# Substitutions at the interface of an antibody Fv with the antitoxin HicB

## The starting design and its pose

The starting design was an antibody Fv that lay across several β-strands and two short helical stretches of its target, the antitoxin HicB from Microbacteriaceae. All structures described here were predicted, and every binding outcome was inferred from them rather than measured.

Target sequence: MIRKLEATAIRDGKWWFIQIPELDTVGQARRISEIDDAAHEVAALWLNVDPSEVEVSVTVLIPDDVKSLWSVANEQESTAREAVKEAARLRREAVRMLADRGITQRDSARLLGLSTQRVNQLTHS

Starting design: VH: EVQLVESGGGLVQPGGSLRLSCAASGFTSSSYGFHWVRQSPGKGLEWVARITTSDGRTRYADSVKGRFTISADTSKNTAYLQMNSLRAEDTAIYYCSRKNADNLLAFYYWGQGTLVTVSS VL: DIQMTQSPILLSASVGDRVTITCRASQDIRSLLAWYQQRTNGSPRLLIYSASRLQSGVPSRFSGSRSGTDFTLTISSLQPEDIADYYCQQNHGQTLTFGAGTKVEIK

Predicted structure:
Amino acid sequence: MIRKLEATAIRDGKWWFIQIPELDTVGQARRISEIDDAAHEVAALWLNVDPSEVEVSVTVLIPDDVKSLWSVANEQESTAREAVKEAARLRREAVRMLADRGITQRDSARLLGLSTQRVNQLTHS
Amino acid sequence: EVQLVESGGGLVQPGGSLRLSCAASGFTSSSYGFHWVRQSPGKGLEWVARITTSDGRTRYADSVKGRFTISADTSKNTAYLQMNSLRAEDTAIYYCSRKNADNLLAFYYWGQGTLVTVSS
Amino acid sequence: DIQMTQSPILLSASVGDRVTITCRASQDIRSLLAWYQQRTNGSPRLLIYSASRLQSGVPSRFSGSRSGTDFTLTISSLQPEDIADYYCQQNHGQTLTFGAGTKVEIK
């Protein structure tokens, strides 16, 4: 039977502190790459069982100010993606409006400051 | 409001028995540890026992091993300390304590304590 | 068992003084040390955890530090309400041990 435990880890000074609430105990790791192994070792030792009898799922916590900044960056990227999509839609519409007025692709390219190839791409996208 | 309330202390003869209770209220289901810590005149604080209610695992200080038993009733959110073969040196105020579920590095919650006096 | 040697046993100082209390662990306990205050007739109150982390609601005049197995609690400017007993406690082993305590009083 495999015992499944949840843990959290947070950086404090030069150590990662690992907390395992169900065991009411803690562990430490020096490097983030060692957190999973440290949590597993502490749990197995605390329970006095073979390591194969325990699994530990560790959530590594990000400082709140860093997490907030990262979230804002992702939100700005999402907004930029939508703006690029809308610009592409509007450019296709502009080219279509020129074509509906009987303006050639070559003349449309000059009016919009594009290559004729680019106008053709917008027409056929 | 988070509270710990100890009860069951009193006067008992050497060799006697006593059972302490620690009733917890206001704690979340992710709070799993109960600890007993005692304080005798002139000796300061001494950790006595712990139980993790998630699986019932226990640990004891060497001074009480074999004589004291910690247990818990999770349906009542209550821990117990059964003290047998009591000695004069067990005379102390017995505190119940718990760690904060968000900070397992220290005992944040403490009760007011219950006095146990072992004397002939 | 990990022994915690706390000193001094008694500390008398004036209001406004900087005071220090030390604990030495008998073996490496990393930073897994806490400091508690206990006023007369009160229960222990957590001041510092993880050797140097100030508990929420504790005045900033309290601080903790670590050098190897030596740990220090500092009160930068002693106040009358700081009259109390102070204890260190290690949380490294499966058994948890306290220092013998330091009584702080005002001259």

Residues are numbered sequentially along each chain, not by an antibody scheme, and binder residues are labelled heavy or light.

The heavy chain covered target residues 19 to 24. Heavy Tyr32 rested on target Pro21 and Glu22, while heavy His35, Arg50 and Lys99 made polar contacts with target Asp24. CDR-H2 also reached target Arg3, Trp46 and Leu47. In CDR-H3, heavy Leu104 lay against target Gln19, Ile20 and Pro21, and heavy Leu105 against target Val26. The light chain met the target strands at Asp12, Phe17, Val26 and Gln28, and light Gln94 touched target Trp46.

## CDR-H1 at the short helical turn

Trial 1 tested heavy Y32F, removing the hydroxyl from the ring that rested on target Pro21 and Glu22. The substitution was predicted to diminish binding, and the starting design remained the parent, the best design so far on which the next trial was built. The variant could not be placed reliably on the target. The hydroxyl may have supported the loop or suited a partly exposed site, but it had made no evident hydrogen bond to the target, so the contacts did not explain the loss.

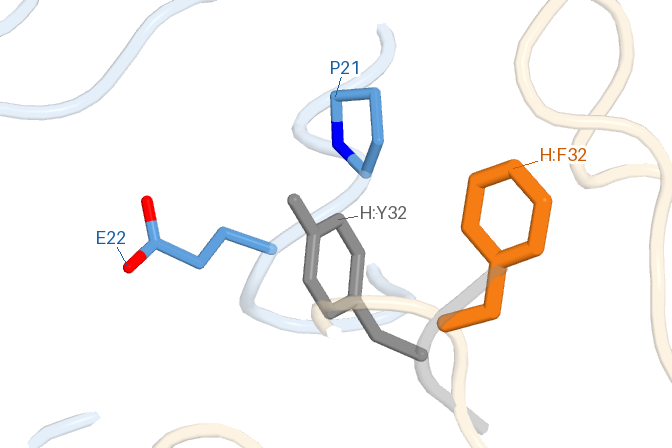
Heavy Y32F beside target Pro21 and Glu22, with the old side chain in gray, the new one in orange and target residues in blue. Here and below, any dashes link polar atoms that lie close in one sampled model; some don't hold up in repeat predictions, and the text doesn't count them.

## The strand face and neighbouring heavy-chain loops

Trial 2 introduced light R30E + S31F + S50R. Light Arg30 had lain against target Gln28, light Ser31 had only grazed target Phe17 and Gln28, and light Ser50 had touched target Phe17. Predicted affinity was higher, and this variant became the parent. Light Glu30 contacted target Trp15 and Gln28, and light Phe31 also reached that tryptophan. Light Arg50 kept the contact with target Phe17 and formed a salt bridge with target Asp12, while heavy Leu105 lost touch with target Val26. A long cationic side chain plausibly suited an aromatic ring beside an acid, although the trial did not separate the three substitutions.

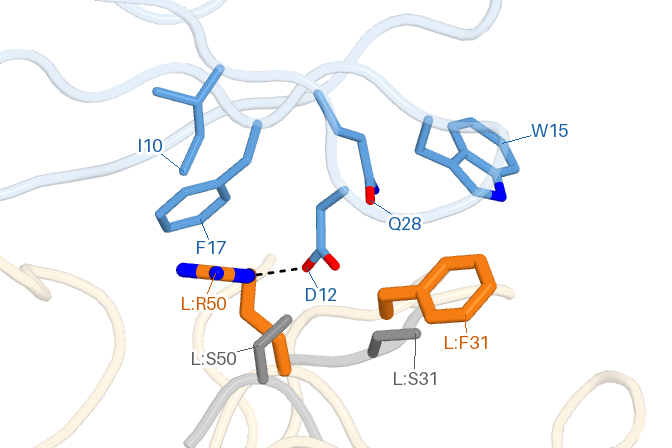
Light S31F + S50R with target Ile10, Asp12, Trp15, Phe17 and Gln28.

Trial 3 made heavy L104H. In the parent, this leucine packed against target Gln19 and Pro21, and its backbone was hydrogen-bonded to the glutamine. The calculation strongly disfavored the substitution, which was not kept. No dependable pose emerged. Histidine could in principle make the same backbone bond, so the likelier problem was a flat, polar ring in a site that had accommodated a branched hydrocarbon.

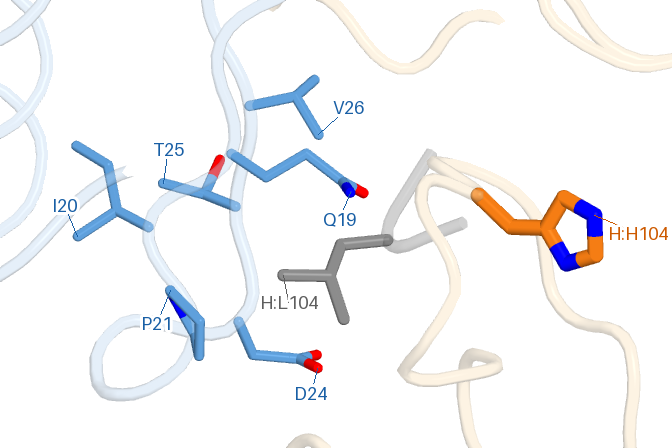
Heavy L104H, overlaid on the parent's pose, with target Gln19, Ile20, Pro21, Asp24, Thr25 and Val26.

Trial 4 combined heavy T52H + light F31S + light R50S. Heavy Thr52 had touched target Leu23, light Phe31 target Trp15, and light Arg50 target Asp12 and Phe17. The combination was predicted to be highly deleterious, and the parent stood. The variant's position on the target was uncertain. Restoring the two serines removed an aromatic contact and a salt-bridging group, and histidine may have crowded target Leu23; any of these could have contributed.

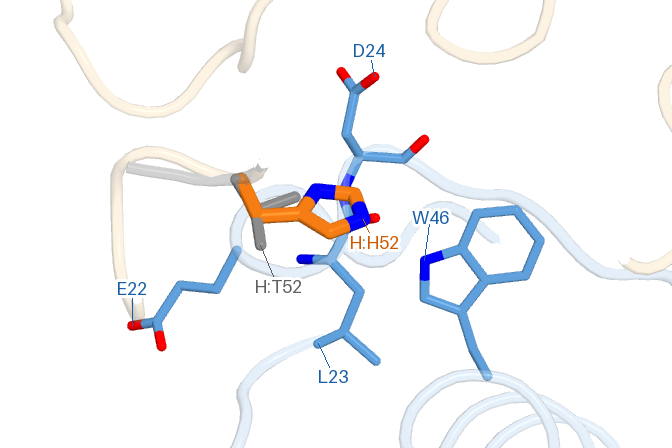
Heavy T52H, superimposed on the parent's pose, with target Glu22, Leu23, Asp24 and Trp46.

Trial 5 tested light E30L + R50L + Q94Y. Light Glu30 had contacted target Trp15 and Gln28, and light Arg50 had lain on target Phe17 while pairing with target Asp12. Light Gln94 had touched target Leu45 and hydrogen-bonded to its backbone. Predicted affinity was much lower, so the parent was retained. The model gave no trustworthy arrangement from which to read new contacts. Giving up a salt bridge and a hydrogen-bonding amide for more hydrophobic groups was a possible cause, but no single substitution could be blamed.

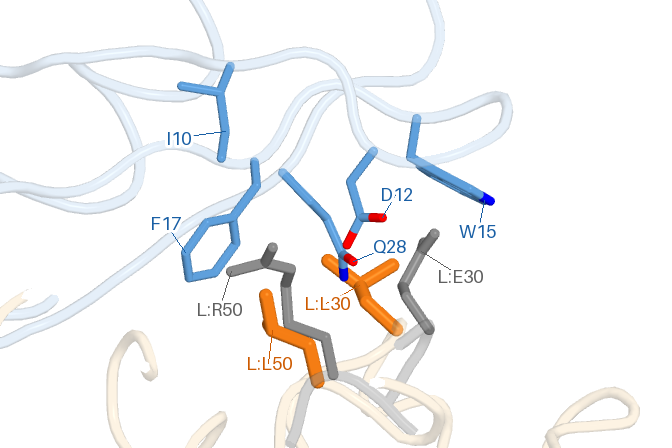
Light E30L + R50L, laid over the parent's pose, with target Ile10, Asp12, Trp15, Phe17 and Gln28.

Trial 6 made light I29V + F31T. Light Ile29 had no persistent contact with the target, whereas light Phe31 lay against target Trp15. The pair was predicted to boost binding and was carried forward. Light Thr31 still touched target Trp15 and added a hydrogen bond to target Gln28, which light Glu30 no longer contacted. Light Val29 stayed out of the interface. The gain could have come from the new polar contact or from the smaller valine subtly resettling CDR-L1, and this trial could not distinguish them.

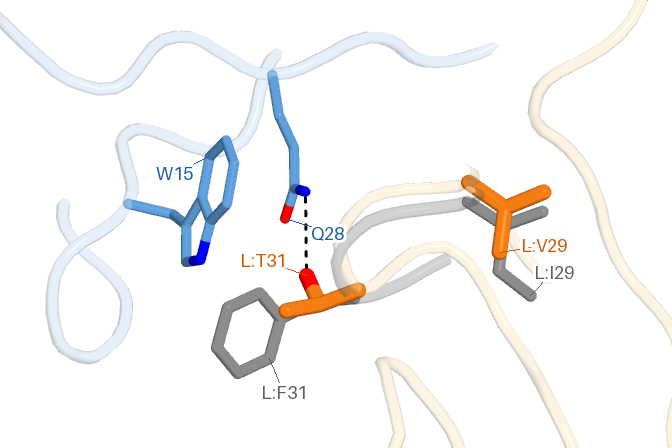
Light I29V + F31T with target Trp15 and Gln28.

## CDR-H3 and its surroundings

Trial 7 introduced heavy L105F, at a leucine that by then touched only target Phe17. The substitution was predicted to be beneficial, and the variant became the parent. Heavy Phe105 spanned target Phe17, Gln19 and Val26. Elsewhere, light Glu30 shifted from target Trp15 back to Gln28, light Arg53 settled against target Asp12, and light Gln94 regained target Trp46. Because it was the only change, the phenylalanine could be credited, probably because its broad ring covered this largely hydrophobic patch more fully than leucine had.

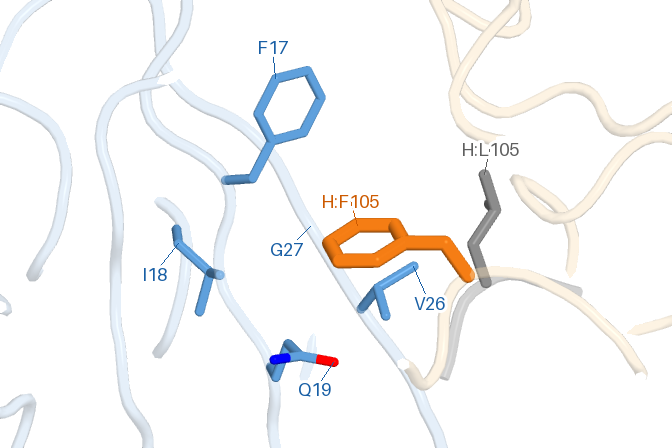
Heavy L105F with target Phe17, Ile18, Gln19, Val26 and Gly27.

Trial 8 combined heavy R50K + heavy L104V + light R53H. Heavy Arg50 had hydrogen-bonded to the backbone of target Leu23 and leaned on target Trp46. Heavy Leu104 had contacted target Gln19 and Pro21, and light Arg53 had formed a salt bridge with target Asp12. The set was predicted to be very harmful and was dropped. The complex could not be modelled with confidence. Although the changes look conservative, lysine lacks arginine's flat guanidinium group, valine has less reach than leucine, and histidine is mostly uncharged at neutral pH. Any of these differences may have mattered.

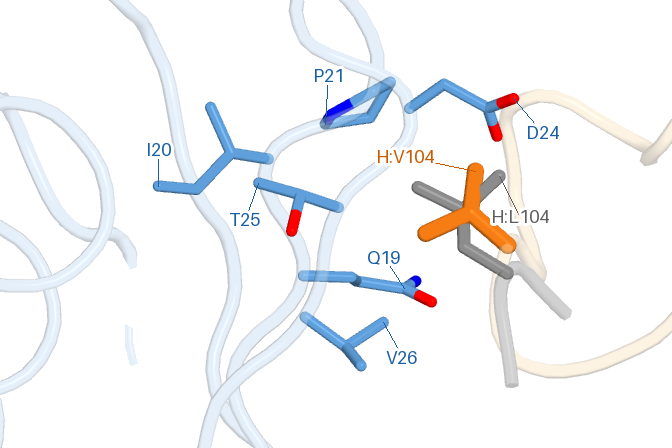
Heavy L104V with target Gln19, Ile20, Pro21, Asp24, Thr25 and Val26.

## CDR-L1 beside target Trp15 and Gln28

Trial 9 made light T31F, replacing the threonine that touched target Trp15 and hydrogen-bonded to target Gln28. The change was predicted to be neutral, and the parent kept threonine. Light Phe31 lay against target Trp15 and Phe17, and its backbone hydrogen-bonded to target Gln28. The threonine hydroxyl therefore seemed dispensable. This raised the possibility that light Val29 had contributed in trial 6, although CDR-H3 had changed in between.

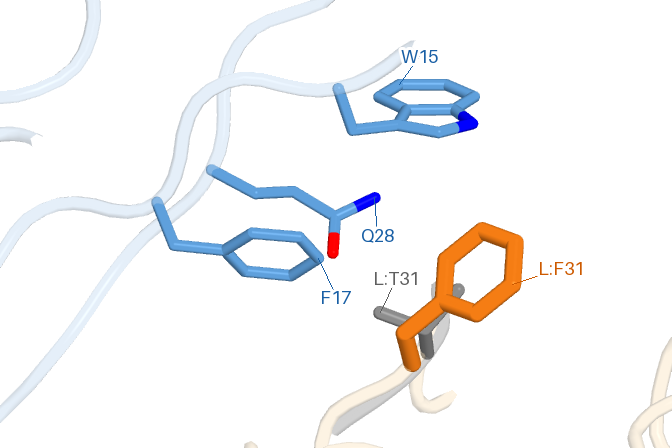
Light T31F with target Trp15, Phe17 and Gln28.

Trial 10 tested light E30Y, at a glutamate that rested on target Gln28. Predicted affinity was essentially unchanged, and the substitution was not adopted. The tyrosine touched the same residue, while heavy Arg50 gained a salt bridge with target Asp24 and light Thr31 a backbone hydrogen bond to target Gln28. These additions brought no clear advantage, and light position 30 appeared not to require a negative charge.

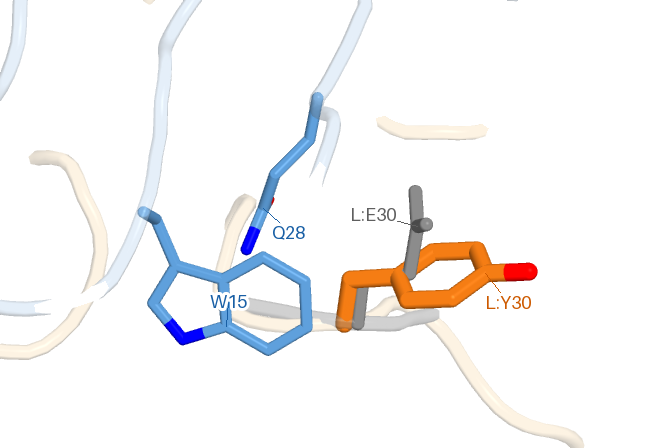
Light E30Y with target Trp15 and Gln28.

## The CDR3 loops and CDR-L2

Trial 11 combined heavy L104N + heavy F105M + light R53K. The two heavy residues had together covered target Phe17, Gln19, Pro21 and Val26, and light Arg53 had paired with target Asp12. The substitutions were predicted to diminish binding sharply, leaving the parent in place. Heavy Asn104 only brushed target Phe17 and Val26, with no backbone bond to target Gln19, and heavy Met105 scarcely reached target Val26. Light Lys53 preserved the salt bridge, but light Glu30 and Arg50 lost their packing against target Gln28 and Asp12, respectively. Disengagement of CDR-H3 was the likeliest explanation, though the individual effects were unresolved.

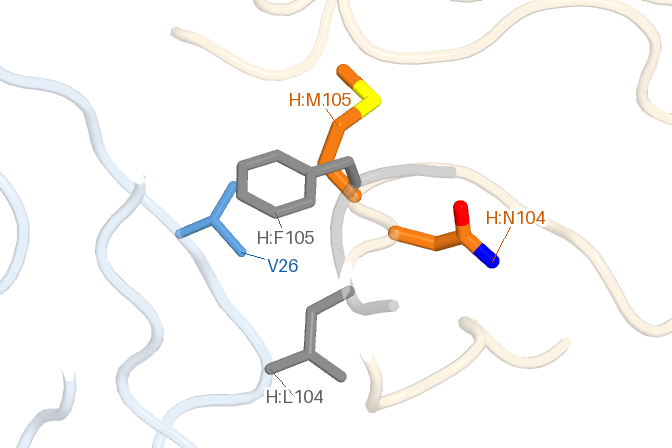
Heavy L104N + F105M with target Val26, the parent binder overlaid on the variant's pose.

Trial 12 introduced light T95I, at a CDR-L3 threonine that made no lasting contact with the target. It was predicted to be harmless but offered no gain, so the parent was unchanged. Isoleucine likewise formed no stable contact, which probably explained why exchanging a polar side chain for a hydrophobic one mattered little.

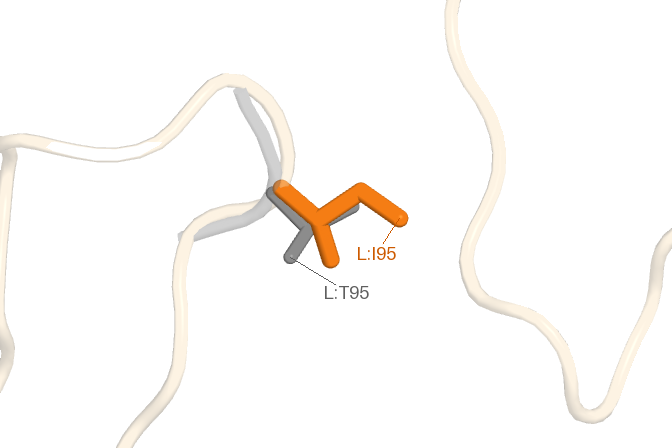
Light T95I, with no target residue near enough to be drawn.

## CDR-H2 and CDR-L1

Trial 13 paired heavy R50F + light L32V. Heavy Arg50 had contacted target Trp46 and the backbone of target Leu23, while light Leu32 had lain across target Phe17, Val26 and Gln28. The pair was strongly disfavored by the calculation and was not retained. Heavy Phe50 packed against target Asp24 and Trp46 without the hydrogen bond, and light Val32 reached only target Val26. New contacts from heavy Thr52 and Arg57 to target Trp46, and from light Thr31 to target Phe17, did not compensate. The loss may have reflected a nonpolar ring beside a carboxylate, poorer coverage of the strands, or both.

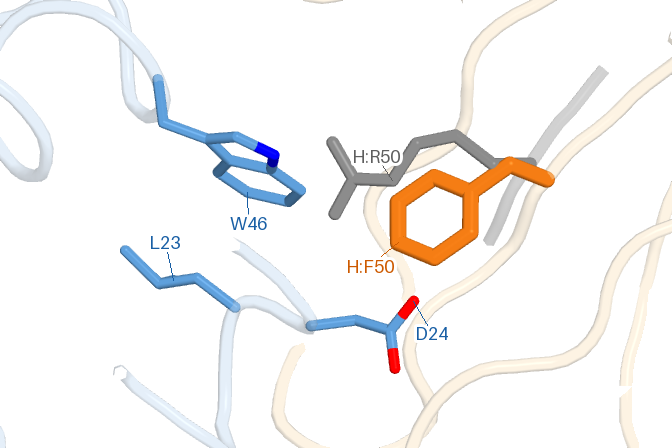
Heavy R50F with target Leu23, Asp24 and Trp46.

Trial 14 made light T31S, removing a methyl group from the residue that contacted target Trp15 and Gln28. The calculation neither favored nor disfavored it, and threonine stayed. Light Ser31 touched target Phe17 and hydrogen-bonded through its backbone to target Gln28, while light Arg53 lost its packing against target Asp12. Serine, threonine and phenylalanine thus fared alike in this parent, perhaps because each allowed some hydrogen bond to that glutamine and contact with a nearby aromatic ring.

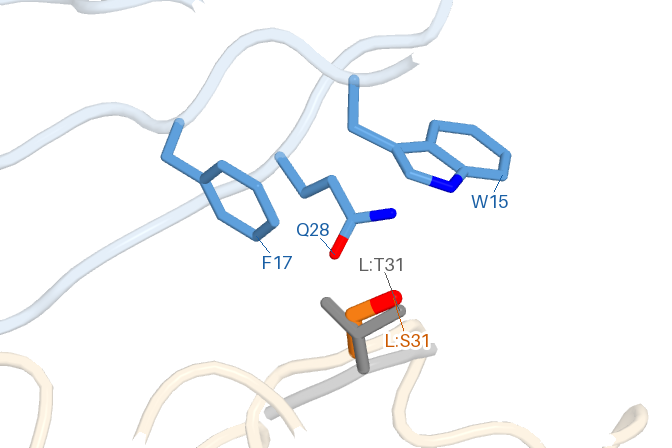
Light T31S with target Trp15, Phe17 and Gln28.

## The resulting interface

The best design was the one from trial 7, which carried heavy L105F and light I29V + R30E + S31T + S50R. Its predicted affinity was much higher than that of the starting design, and its interface was modelled with confidence.

Final design: VH: EVQLVESGGGLVQPGGSLRLSCAASGFTSSSYGFHWVRQSPGKGLEWVARITTSDGRTRYADSVKGRFTISADTSKNTAYLQMNSLRAEDTAIYYCSRKNADNLFAFYYWGQGTLVTVSS VL: DIQMTQSPILLSASVGDRVTITCRASQDVETLLAWYQQRTNGSPRLLIYRASRLQSGVPSRFSGSRSGTDFTLTISSLQPEDIADYYCQQNHGQTLTFGAGTKVEIK

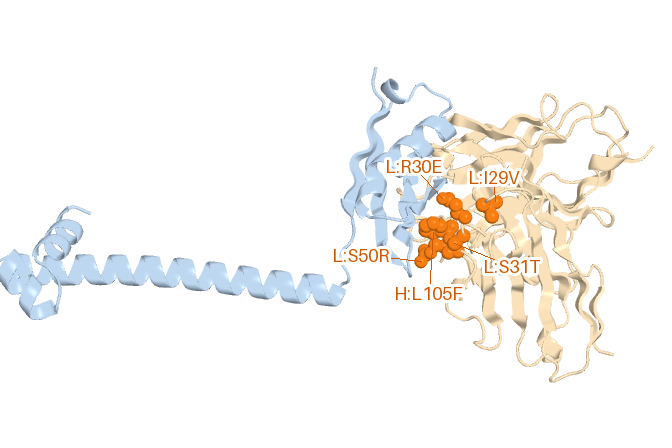
The whole final complex, with the target in pale blue, the binder in pale orange and side chains that differ from the start as orange spheres.

The predictions favored a binder that covers the target's strand face with hydrophobic CDR-H3 side chains. The clearest evidence, from single substitutions, supported phenylalanine at heavy 105 over target Phe17, Gln19 and Val26, and leucine at heavy 104 against target Gln19 and Pro21. Tyrosine was also preferred to phenylalanine at heavy 32.

Around this core, the favored designs placed arginines at light 50 and 53 beside target Asp12, and polar or cationic groups at heavy 35, 50 and 99 around target Leu23 and Asp24. They also kept light Leu32 on the strands and light Gln94 at the backbone of target Leu45. These preferences are less certain, because the positions were changed only in combinations or not at all. Light 30, 31 and 95 tolerated the single substitutions tried and appear to offer the most freedom. The predictions argue against polar or shorter side chains at heavy 104, and against combinations that strip the interface arginines or reduce the hydrophobic cover of target Phe17 and Val26.